# Side-chain preferences of a minibinder against a dioxygenase beta subunit

The target was the beta subunit of an aromatic-ring-hydroxylating dioxygenase from Bacillaceae, or possibly one domain of it.

Target sequence: MEYVKTKRQQIEKFLIKEAALLDQDLLNDWLDLFTDELIYWIPSGSSDINPMKHVSIIYDDRIRLEERVKRLQSGLAYGQEPKSKTCHLITNIEVDTDENEKIVVFSNFLIVELRRSIQTIYSGRNEHHLVHIGDDLKIQYKKIDLLNKNEYIGNLSFIL

The binder was a 73-residue minibinder with three helices.

Starting sequence: MTPEEKRVKKMNKFIYNLQLYVELQVPPEEVKKEFKKNAKKLEKLKKAEPELYKGYLELLEQIYEAYLKDVSQ

Here is the predicted structure of the unmutated complex.
Amino acid sequence: MEYVKTKRQQIEKFLIKEAALLDQDLLNDWLDLFTDELIYWIPSGSSDINPMKHVSIIYDDRIRLEERVKRLQSGLAYGQEPKSKTCHLITNIEVDTDENEKIVVFSNFLIVELRRSIQTIYSGRNEHHLVHIGDDLKIQYKKIDLLNKNEYIGNLSFIL
Amino acid sequence: MTPEEKRVKKMNKFIYNLQLYVELQVPPEEVKKEFKKNAKKLEKLKKAEPELYKGYLELLEQIYEAYLKDVSQ
């Protein structure tokens, strides 16, 4: 039981680190939290297990996610200027580990965005698939299941 | 990859490109070109996966309406 509790603490610290990198606009350091091959998925509406049978707002591999980050950082994506300030709150963390050492983490998120003096709240549930690479945890798959399922969230000036 | 998965992959690329055009505030004629480029893909999806097609059509309309609002100020 102590081993399981320590592993849970490592996972909680990892999610806190991710949130901090996003809130500090350290997006390249955030990308380094992912494995070389990744999936970053924001489904539209109700989500199922299979993104290949579902409408996605975002379904990025590493190349597309890196391009998205580059645009946010460039100053040249005028539809995303000015940049947002964010506060990512992560809670209600549930950790599942199967016999193959696959780590699946569920969490609730609440994000406060400040942009042009307006605060906006985004909320929902995250699903992370984590793997060990050496002593480090890396994200192989991140699913962001928005509470606001039937409304388009618009052109975001930050990373969820 | 199954034919179903290929159709979704092509639609995800279409969505990605439209989001890019919104982010860059490109002229409306470039957005219309992207829709024309993907018109046959939409027709194939409509025939093969009608409910999935309806979902994609709703999202595409929402992106396009948001784009028009942005460029019209």

The site on the target included a loop and strand from P51 to D60, which offered nonpolar side chains and exposed backbone. Beside them lay a helix bearing R64, R68 and R71, followed by a loop around G79. Target R115, R116, Y152 and N155 also lined the site, which the binder met mainly through helices 1 and 3.

All structures and outcomes here are computational predictions and may not describe real binding. Each round made substitutions in the working design, meaning the best binder up to that point, and was judged against it.

## Round 1: E5M and K13W

Substituting E5M and K13W in helix 1 left predicted affinity essentially unchanged, and neither was kept. Methionine lay against target M52 as the glutamate had. Tryptophan rested on target R64, which the lysine had only grazed, while binder Y16 lost its hydrogen bond to target E67. The gain and loss may have offset each other.

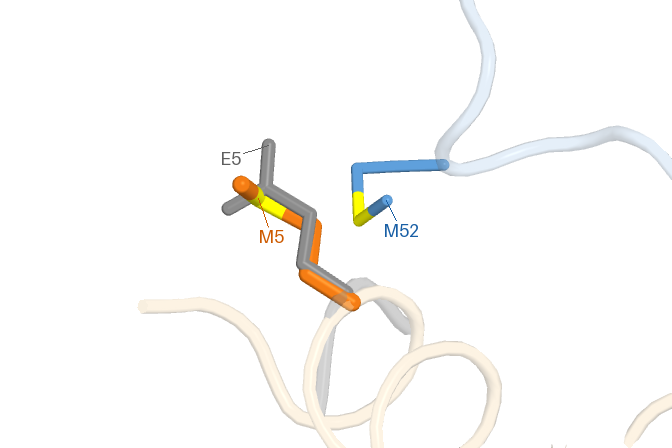
E5M is shown beside target M52, with the old side chain in gray, the new one in orange and target residues in blue. Each close-up shows one of several predicted models, with close polar atoms joined by dashes; a bond that most other predictions lack is treated as absent in the text.

## Round 2: N12Y and Q62L

With N12Y in helix 1 and Q62L in helix 3, predicted affinity decreased sharply. Binder N12 had sat loosely among target M52, S56, Y59 and R64, and binder Q62 had leaned on target Y152. The variant could not be placed reliably on the target, so no new contacts were available to explain the loss.

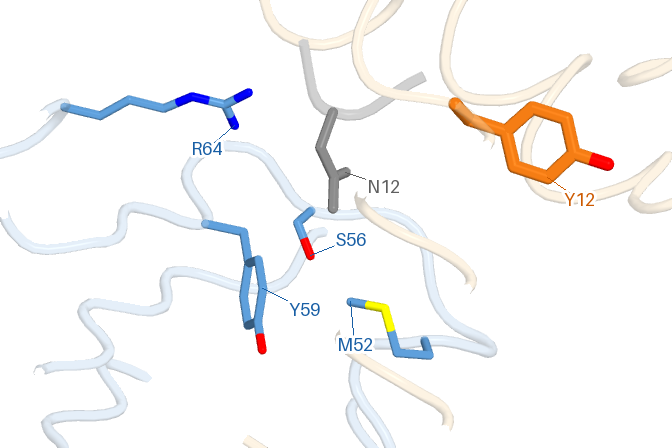
N12Y is overlaid on the earlier pose, among target M52, S56, Y59 and R64.

## Round 3: E23D and I63T

The variant carrying E23D in helix 1 and I63T in helix 3 underperformed in silico. Binder E23 had formed salt bridges with target R68 and R71 and backbone hydrogen bonds with target Y78 and G79. Of these, the shorter aspartate kept only the bridge to R71. Threonine gave up the isoleucine's contact with target Y152, so reduced reach at either position could have been responsible.

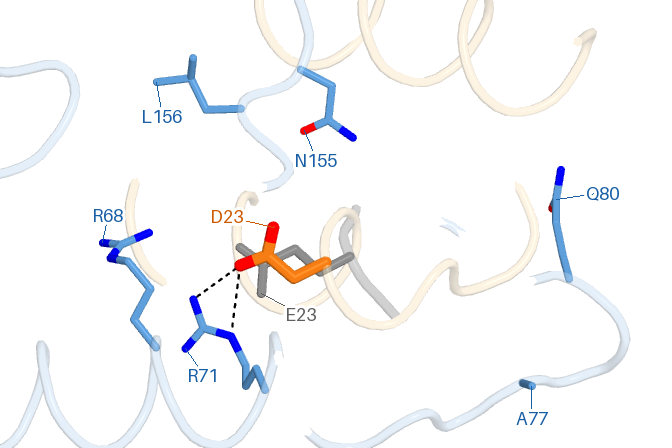
E23D is shown with target R68, R71, A77, Q80, N155 and L156.

## Round 4: I15L

Predicted affinity decreased with the single helix 1 substitution I15L. Isoleucine had only brushed target S56 and I57, whereas leucine settled against I57, but binder L59 lost contact with target V55. Moving the side-chain branch may have disturbed how helices 1 and 3 met the target together.

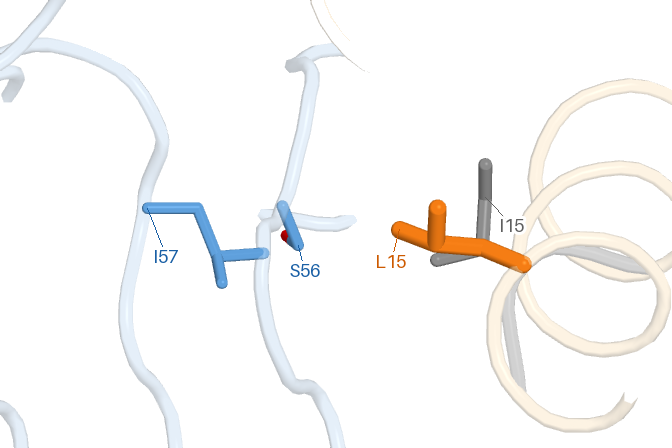
I15L is shown next to target S56 and I57.

## Round 5: N12A and L52M

Combining N12A in helix 1 with L52M in helix 3 produced a large decrease in predicted affinity. Binder L52 had rested on target H54, and binder N12 had lain near target S56 and R64. No dependable binding arrangement emerged. Both a larger and a smaller residue at position 12 had now fared poorly, suggesting a role for asparagine's amide, although neither was tested alone.

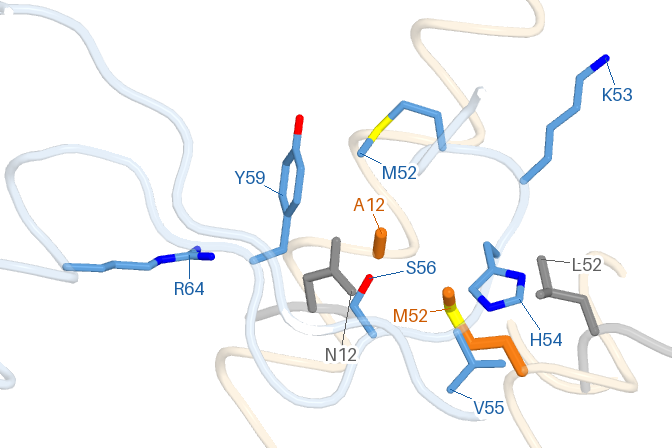
L52M and N12A are overlaid on the earlier pose, near target M52 to S56, Y59 and R64.

## Round 6: Y16D and I63M

A binder with Y16D in helix 1 and I63M in helix 3 underperformed by a wide margin in silico. Tyrosine had lain across target R64 and R68 and hydrogen-bonded to target E67 and R71. Aspartate formed salt bridges with R64 and R68 but brought its negative charge close to target D60. Methionine preserved the contact with target Y152, so the lost ring and the repulsion were the likelier causes.

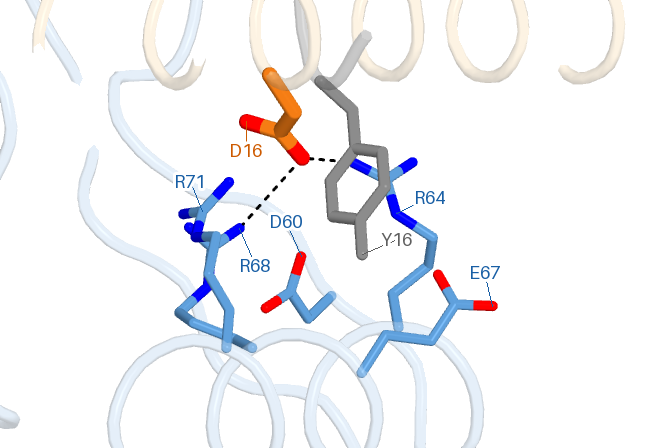
Y16D is shown among target D60, R64, E67, R68 and R71.

## Round 7: Y56L

On its own, Y56L in helix 3 decreased predicted affinity. Leucine still touched target V55, as tyrosine had, but binder L59 no longer did. New contacts from binder V8 and N12 did not compensate, which suggested that the larger aromatic side chain seated helix 3 better.

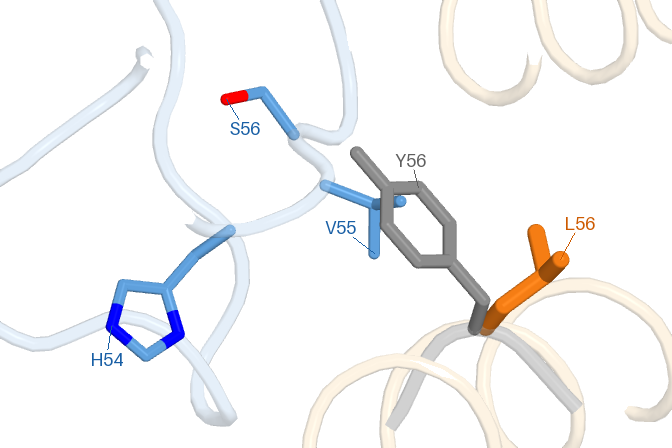
Y56L is shown beside target H54, V55 and S56.

## Round 8: Y16E and G55F

Predicted affinity decreased steeply when Y16E in helix 1 accompanied G55F in helix 3. The variant had no trustworthy placement on the target. Glutamate removed the ring that had covered target R64 and R68, and phenylalanine added bulk where glycine had just reached target V55. Either could have hurt, though the result resembled the earlier acidic substitution at position 16.

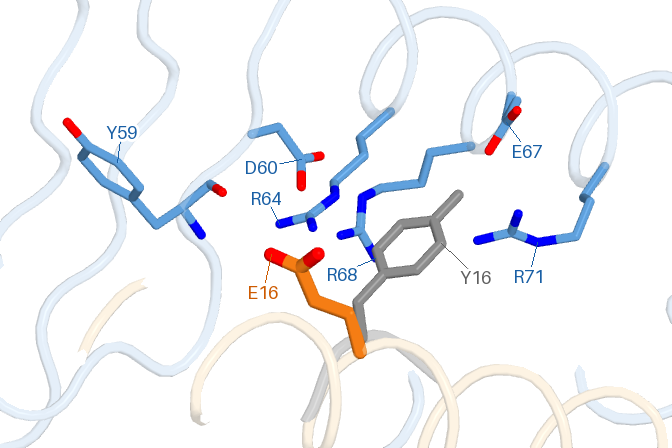
Y16E is overlaid on the earlier pose, with target Y59, D60, R64, E67, R68 and R71.

## Round 9: L24G

The L24G variant, altered at the end of helix 1, outperformed the starting sequence in silico and became the working design. Leucine had pressed on target A77, whereas glycine only skimmed that region. Binder V8 gained contacts with target K53 and H54, and binder M11 with target V55. Binder Y16 lost its hydrogen bonds to target E67 and R71, and binder E23 its salt bridge to R71. Removing the side chain may have let the helix settle more favorably overall.

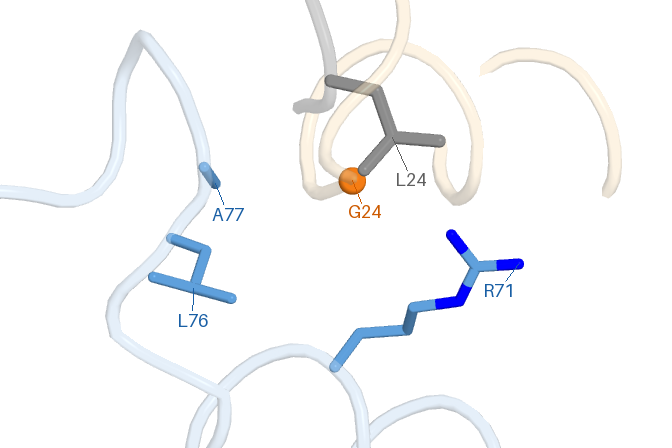
L24G is shown near target R71, L76 and A77.

## Round 10: E5D and E23Q

Together, E5D and E23Q in helix 1 greatly decreased predicted affinity. The shorter residue at position 5 no longer held target M52. Glutamine replaced the salt bridge to target R68 with a hydrogen bond and touched target I58 and L156. Binder V8, M11 and N12 also lost contacts along target H54 to S56, so the damage could not be assigned to one substitution.

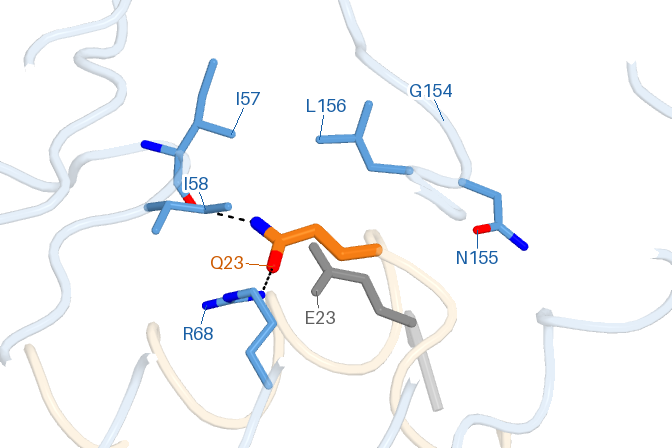
E23Q is shown near target I58, R68 and L156, with the old binder overlaid on the new pose.

## Round 11: E23R and G24N

The adjacent helix 1 substitutions E23R and G24N performed on a par with the working design in silico and were not retained. Arginine lost the salt bridge to target R68 but lay against target L72, and asparagine restored contact with target A77. A negative charge at position 23 thus appeared dispensable in this pairing, perhaps because the new packing compensated.

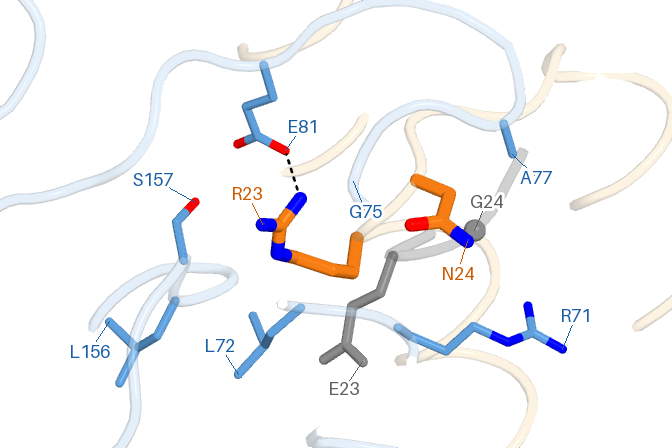
E23R and G24N are shown with target R71, L72, G75, A77 and E81.

## Round 12: V26M and K36E

Predicted affinity increased with V26M, in the loop after helix 1, and K36E, in helix 2, and both were carried forward. Valine had made only glancing contact with target Y78, and neither the old lysine nor the two new residues engaged the target steadily. Elsewhere, binder N12 gained contact with target V55, while binder L20 met target R68 and hydrogen-bonded through its backbone to target R71. The benefit was presumably indirect, and the contacts did not reveal its source.

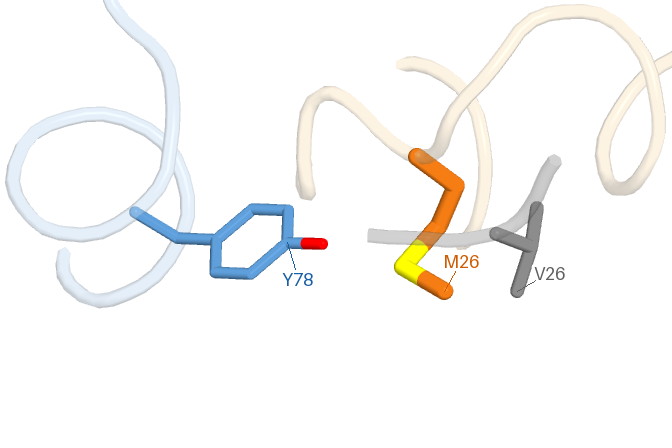
V26M is shown beside target Y78.

## Round 13: N12F and E23P

Introducing N12F and E23P into helix 1 made the binder underperform severely in silico. Asparagine had hydrogen-bonded to the backbone of target S56, and glutamate had paired with target R68. Neither new side chain could make those bonds, and proline tends to distort helices. These remained possible explanations only, since the variant's position on the target was uncertain.

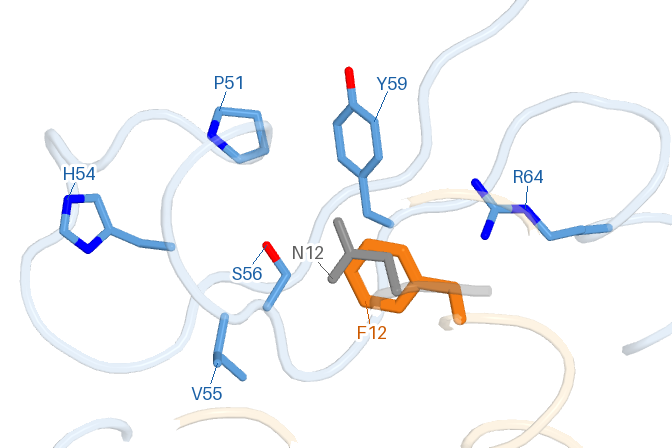
N12F is shown among target P51, H54, V55, S56, Y59 and R64.

## Round 14: Q25V and D70W

The loop substitution Q25V, paired with D70W in helix 3, decreased predicted affinity substantially. Glutamine had hydrogen-bonded to the backbone of target G75 and touched target E81, whereas valine scarcely reached target Y78. Tryptophan lay against target G79 and R115 but gave up the aspartate's salt bridges to target R115 and R116. Nonpolar contact apparently could not replace the polar interactions at one or both positions.

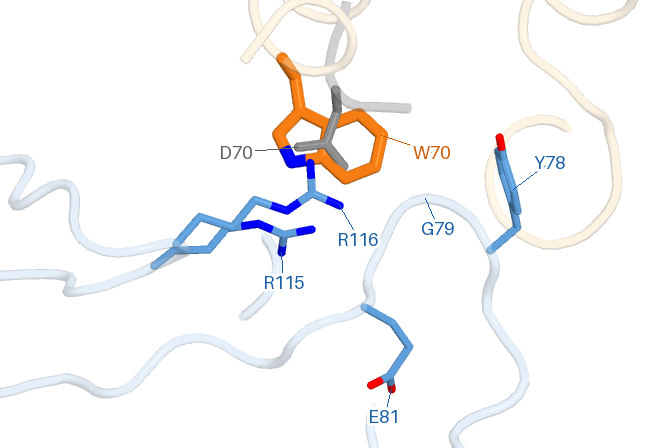
D70W is shown with target Y78, G79, E81, R115 and R116.

## Round 15: L20R and E23L

With L20R and E23L in helix 1, the variant heavily underperformed in silico. Binder L20 had fitted against target E67, R68 and R71, and arginine there put a positive charge beside R71. Leucine at position 23 touched target N155 in place of R68 and L72. Both substitutions made the binder more positive opposite an arginine-rich surface, but given the tolerance of E23R, repulsion at position 20 was the more plausible problem.

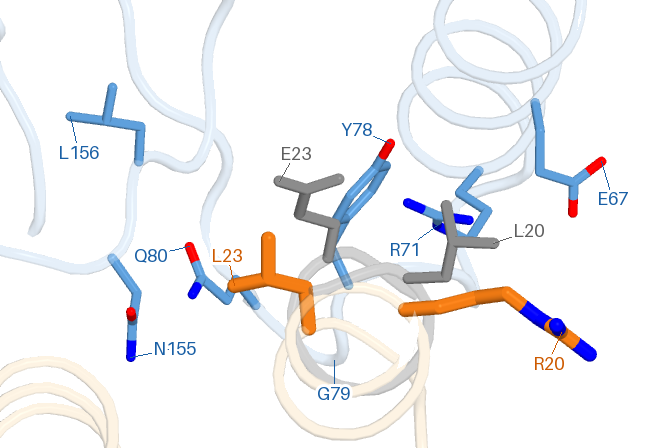
E23L and L20R are shown with target E67, R71, Q80 and N155.

## Round 16: K9L and L45F

The combination of K9L in helix 1 and L45F in helix 2 outperformed the working design in silico and replaced it. Lysine had made no lasting target contact, whereas leucine nestled against target M52 and Y59. Position 45 stayed out of the interface. Binder N12 gained a hydrogen bond to target R64, and binder Q25 bonded to the backbone of target Q80 and E81, although binder V8 left target K53 and H54. Covering the nonpolar patch probably helped, but L45F may also have contributed.

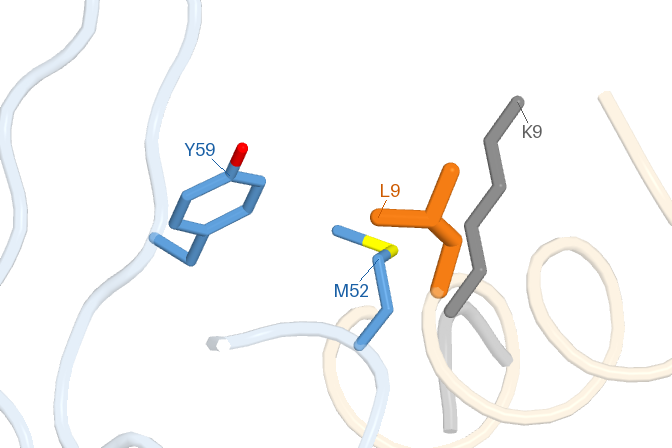
K9L is shown next to target M52 and Y59.

## Round 17: E5I and Q62W

Pairing E5I in helix 1 with Q62W in helix 3 led to a large decrease in predicted affinity. The original residues had rested on target M52 and Y152, respectively. No reliable complex was obtained, leaving the cause unresolved, as had happened when Q62 was replaced in round 2.

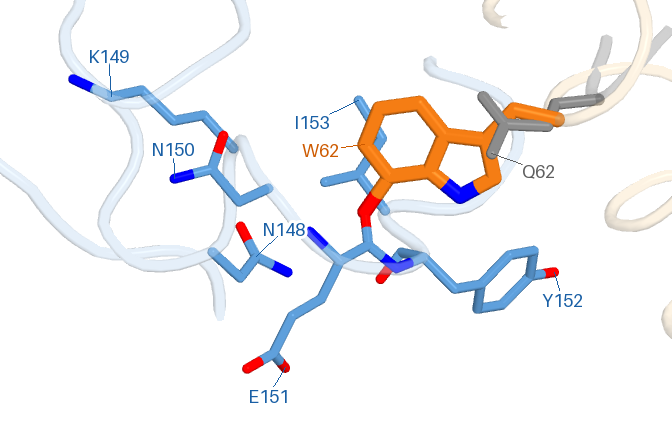
Q62W is shown beside target residues N148 to I153.

## Round 18: E4L and E5H

Predicted affinity decreased strongly with E4L and E5H, near the start of helix 1. Leucine reached target K53 from a previously unengaged position, and histidine kept the contact with target M52. Binder V8 and M11 gained contacts along target K53 to V55, but binder L9 left target M52 and Y59, and binder N12 lost its bond to target R64. The helix may have shifted toward the loop at the expense of more useful interactions.

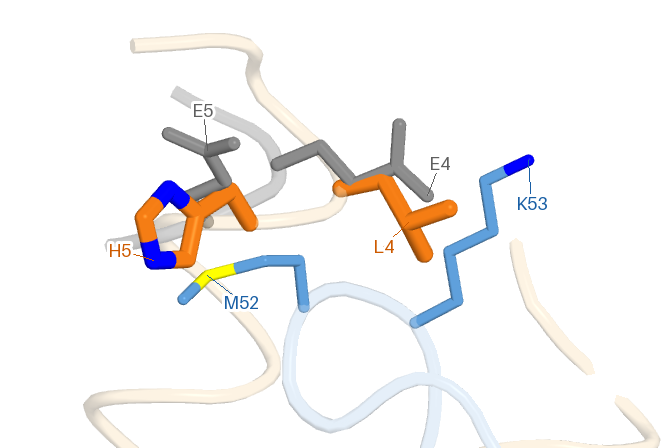
E5H and E4L are shown with target M52 and K53.

## Round 19: K13R and Q19I

The helix 1 variant with K13R and Q19I underperformed greatly in silico. Binder K13 had only grazed target R64, while binder Q19 had hydrogen-bonded to target R68 and the backbone of target I57. Isoleucine cannot form those side-chain bonds, making it the likelier cause, but no credible binding arrangement was available to support this.

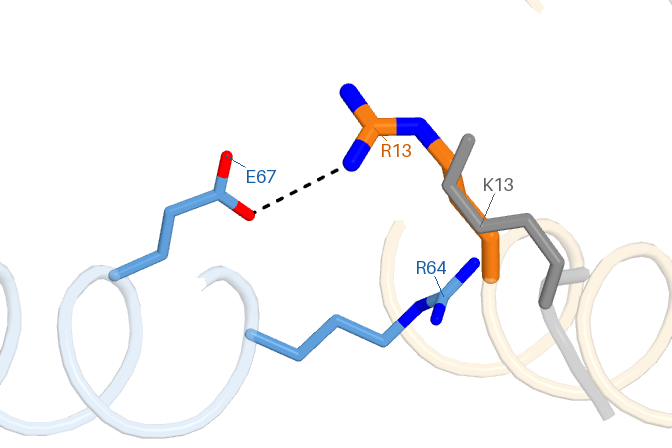
K13R is shown near target R64 and E67.

## The resulting design

The working design from round 16 ranked highest overall. It carried K9L, L24G, V26M, K36E and L45F, and it far outperformed the starting design in silico, with a confidently predicted interface.

Final sequence: MTPEEKRVLKMNKFIYNLQLYVEGQMPPEEVKKEFEKNAKKLEKFKKAEPELYKGYLELLEQIYEAYLKDVSQ

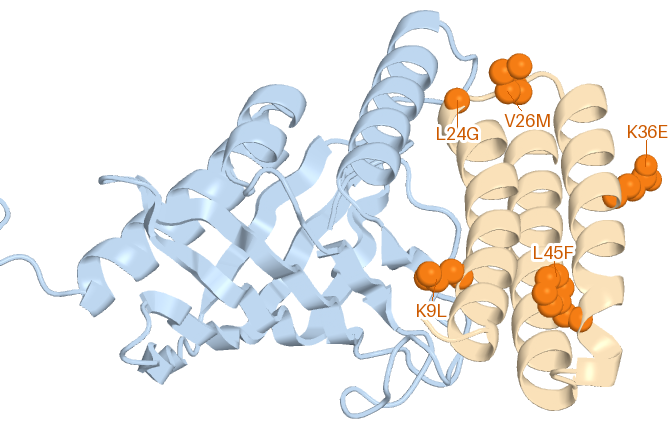
The whole final complex is shown with the target in pale blue, the binder in pale orange and the side chains that differ from the start as orange spheres.

## What the predictions favor

Along binder helix 1, the predictions favor nonpolar packing interspersed with amide side chains. Binder V8 and L9 covered target M52, with L9 also reaching target Y59. An aromatic Y16 and an aliphatic L20 lay against the target's arginine-rich helix. Binder N12 and Q19 each linked exposed target backbone to a target arginine. Position 23 suited glutamate, although arginine was tolerated alongside G24N, and glycine was preferred to leucine at position 24. In the following loop, binder Q25 bonded to the backbone of target G75, Q80 and E81.

On binder helix 3, the predictions favor tyrosine over leucine at position 56, against target V55. The best design also kept L52 on target K53 and H54, placed L59, Q62 and I63 around target Y152, and set an acidic D70 opposite target R115 and R116.

The predictions argue against leucine at binder position 15, acidic residues at 16, a positive charge at 20, and replacing the polar side chains at 12, 19, 25, 62 or 70 with hydrophobic ones. Except for position 15, these cautions rest on paired substitutions and are less certain for any one residue. Added salt bridges or nonpolar contacts did not reliably increase predicted affinity, so a substitution is best judged by its effect on the whole interface.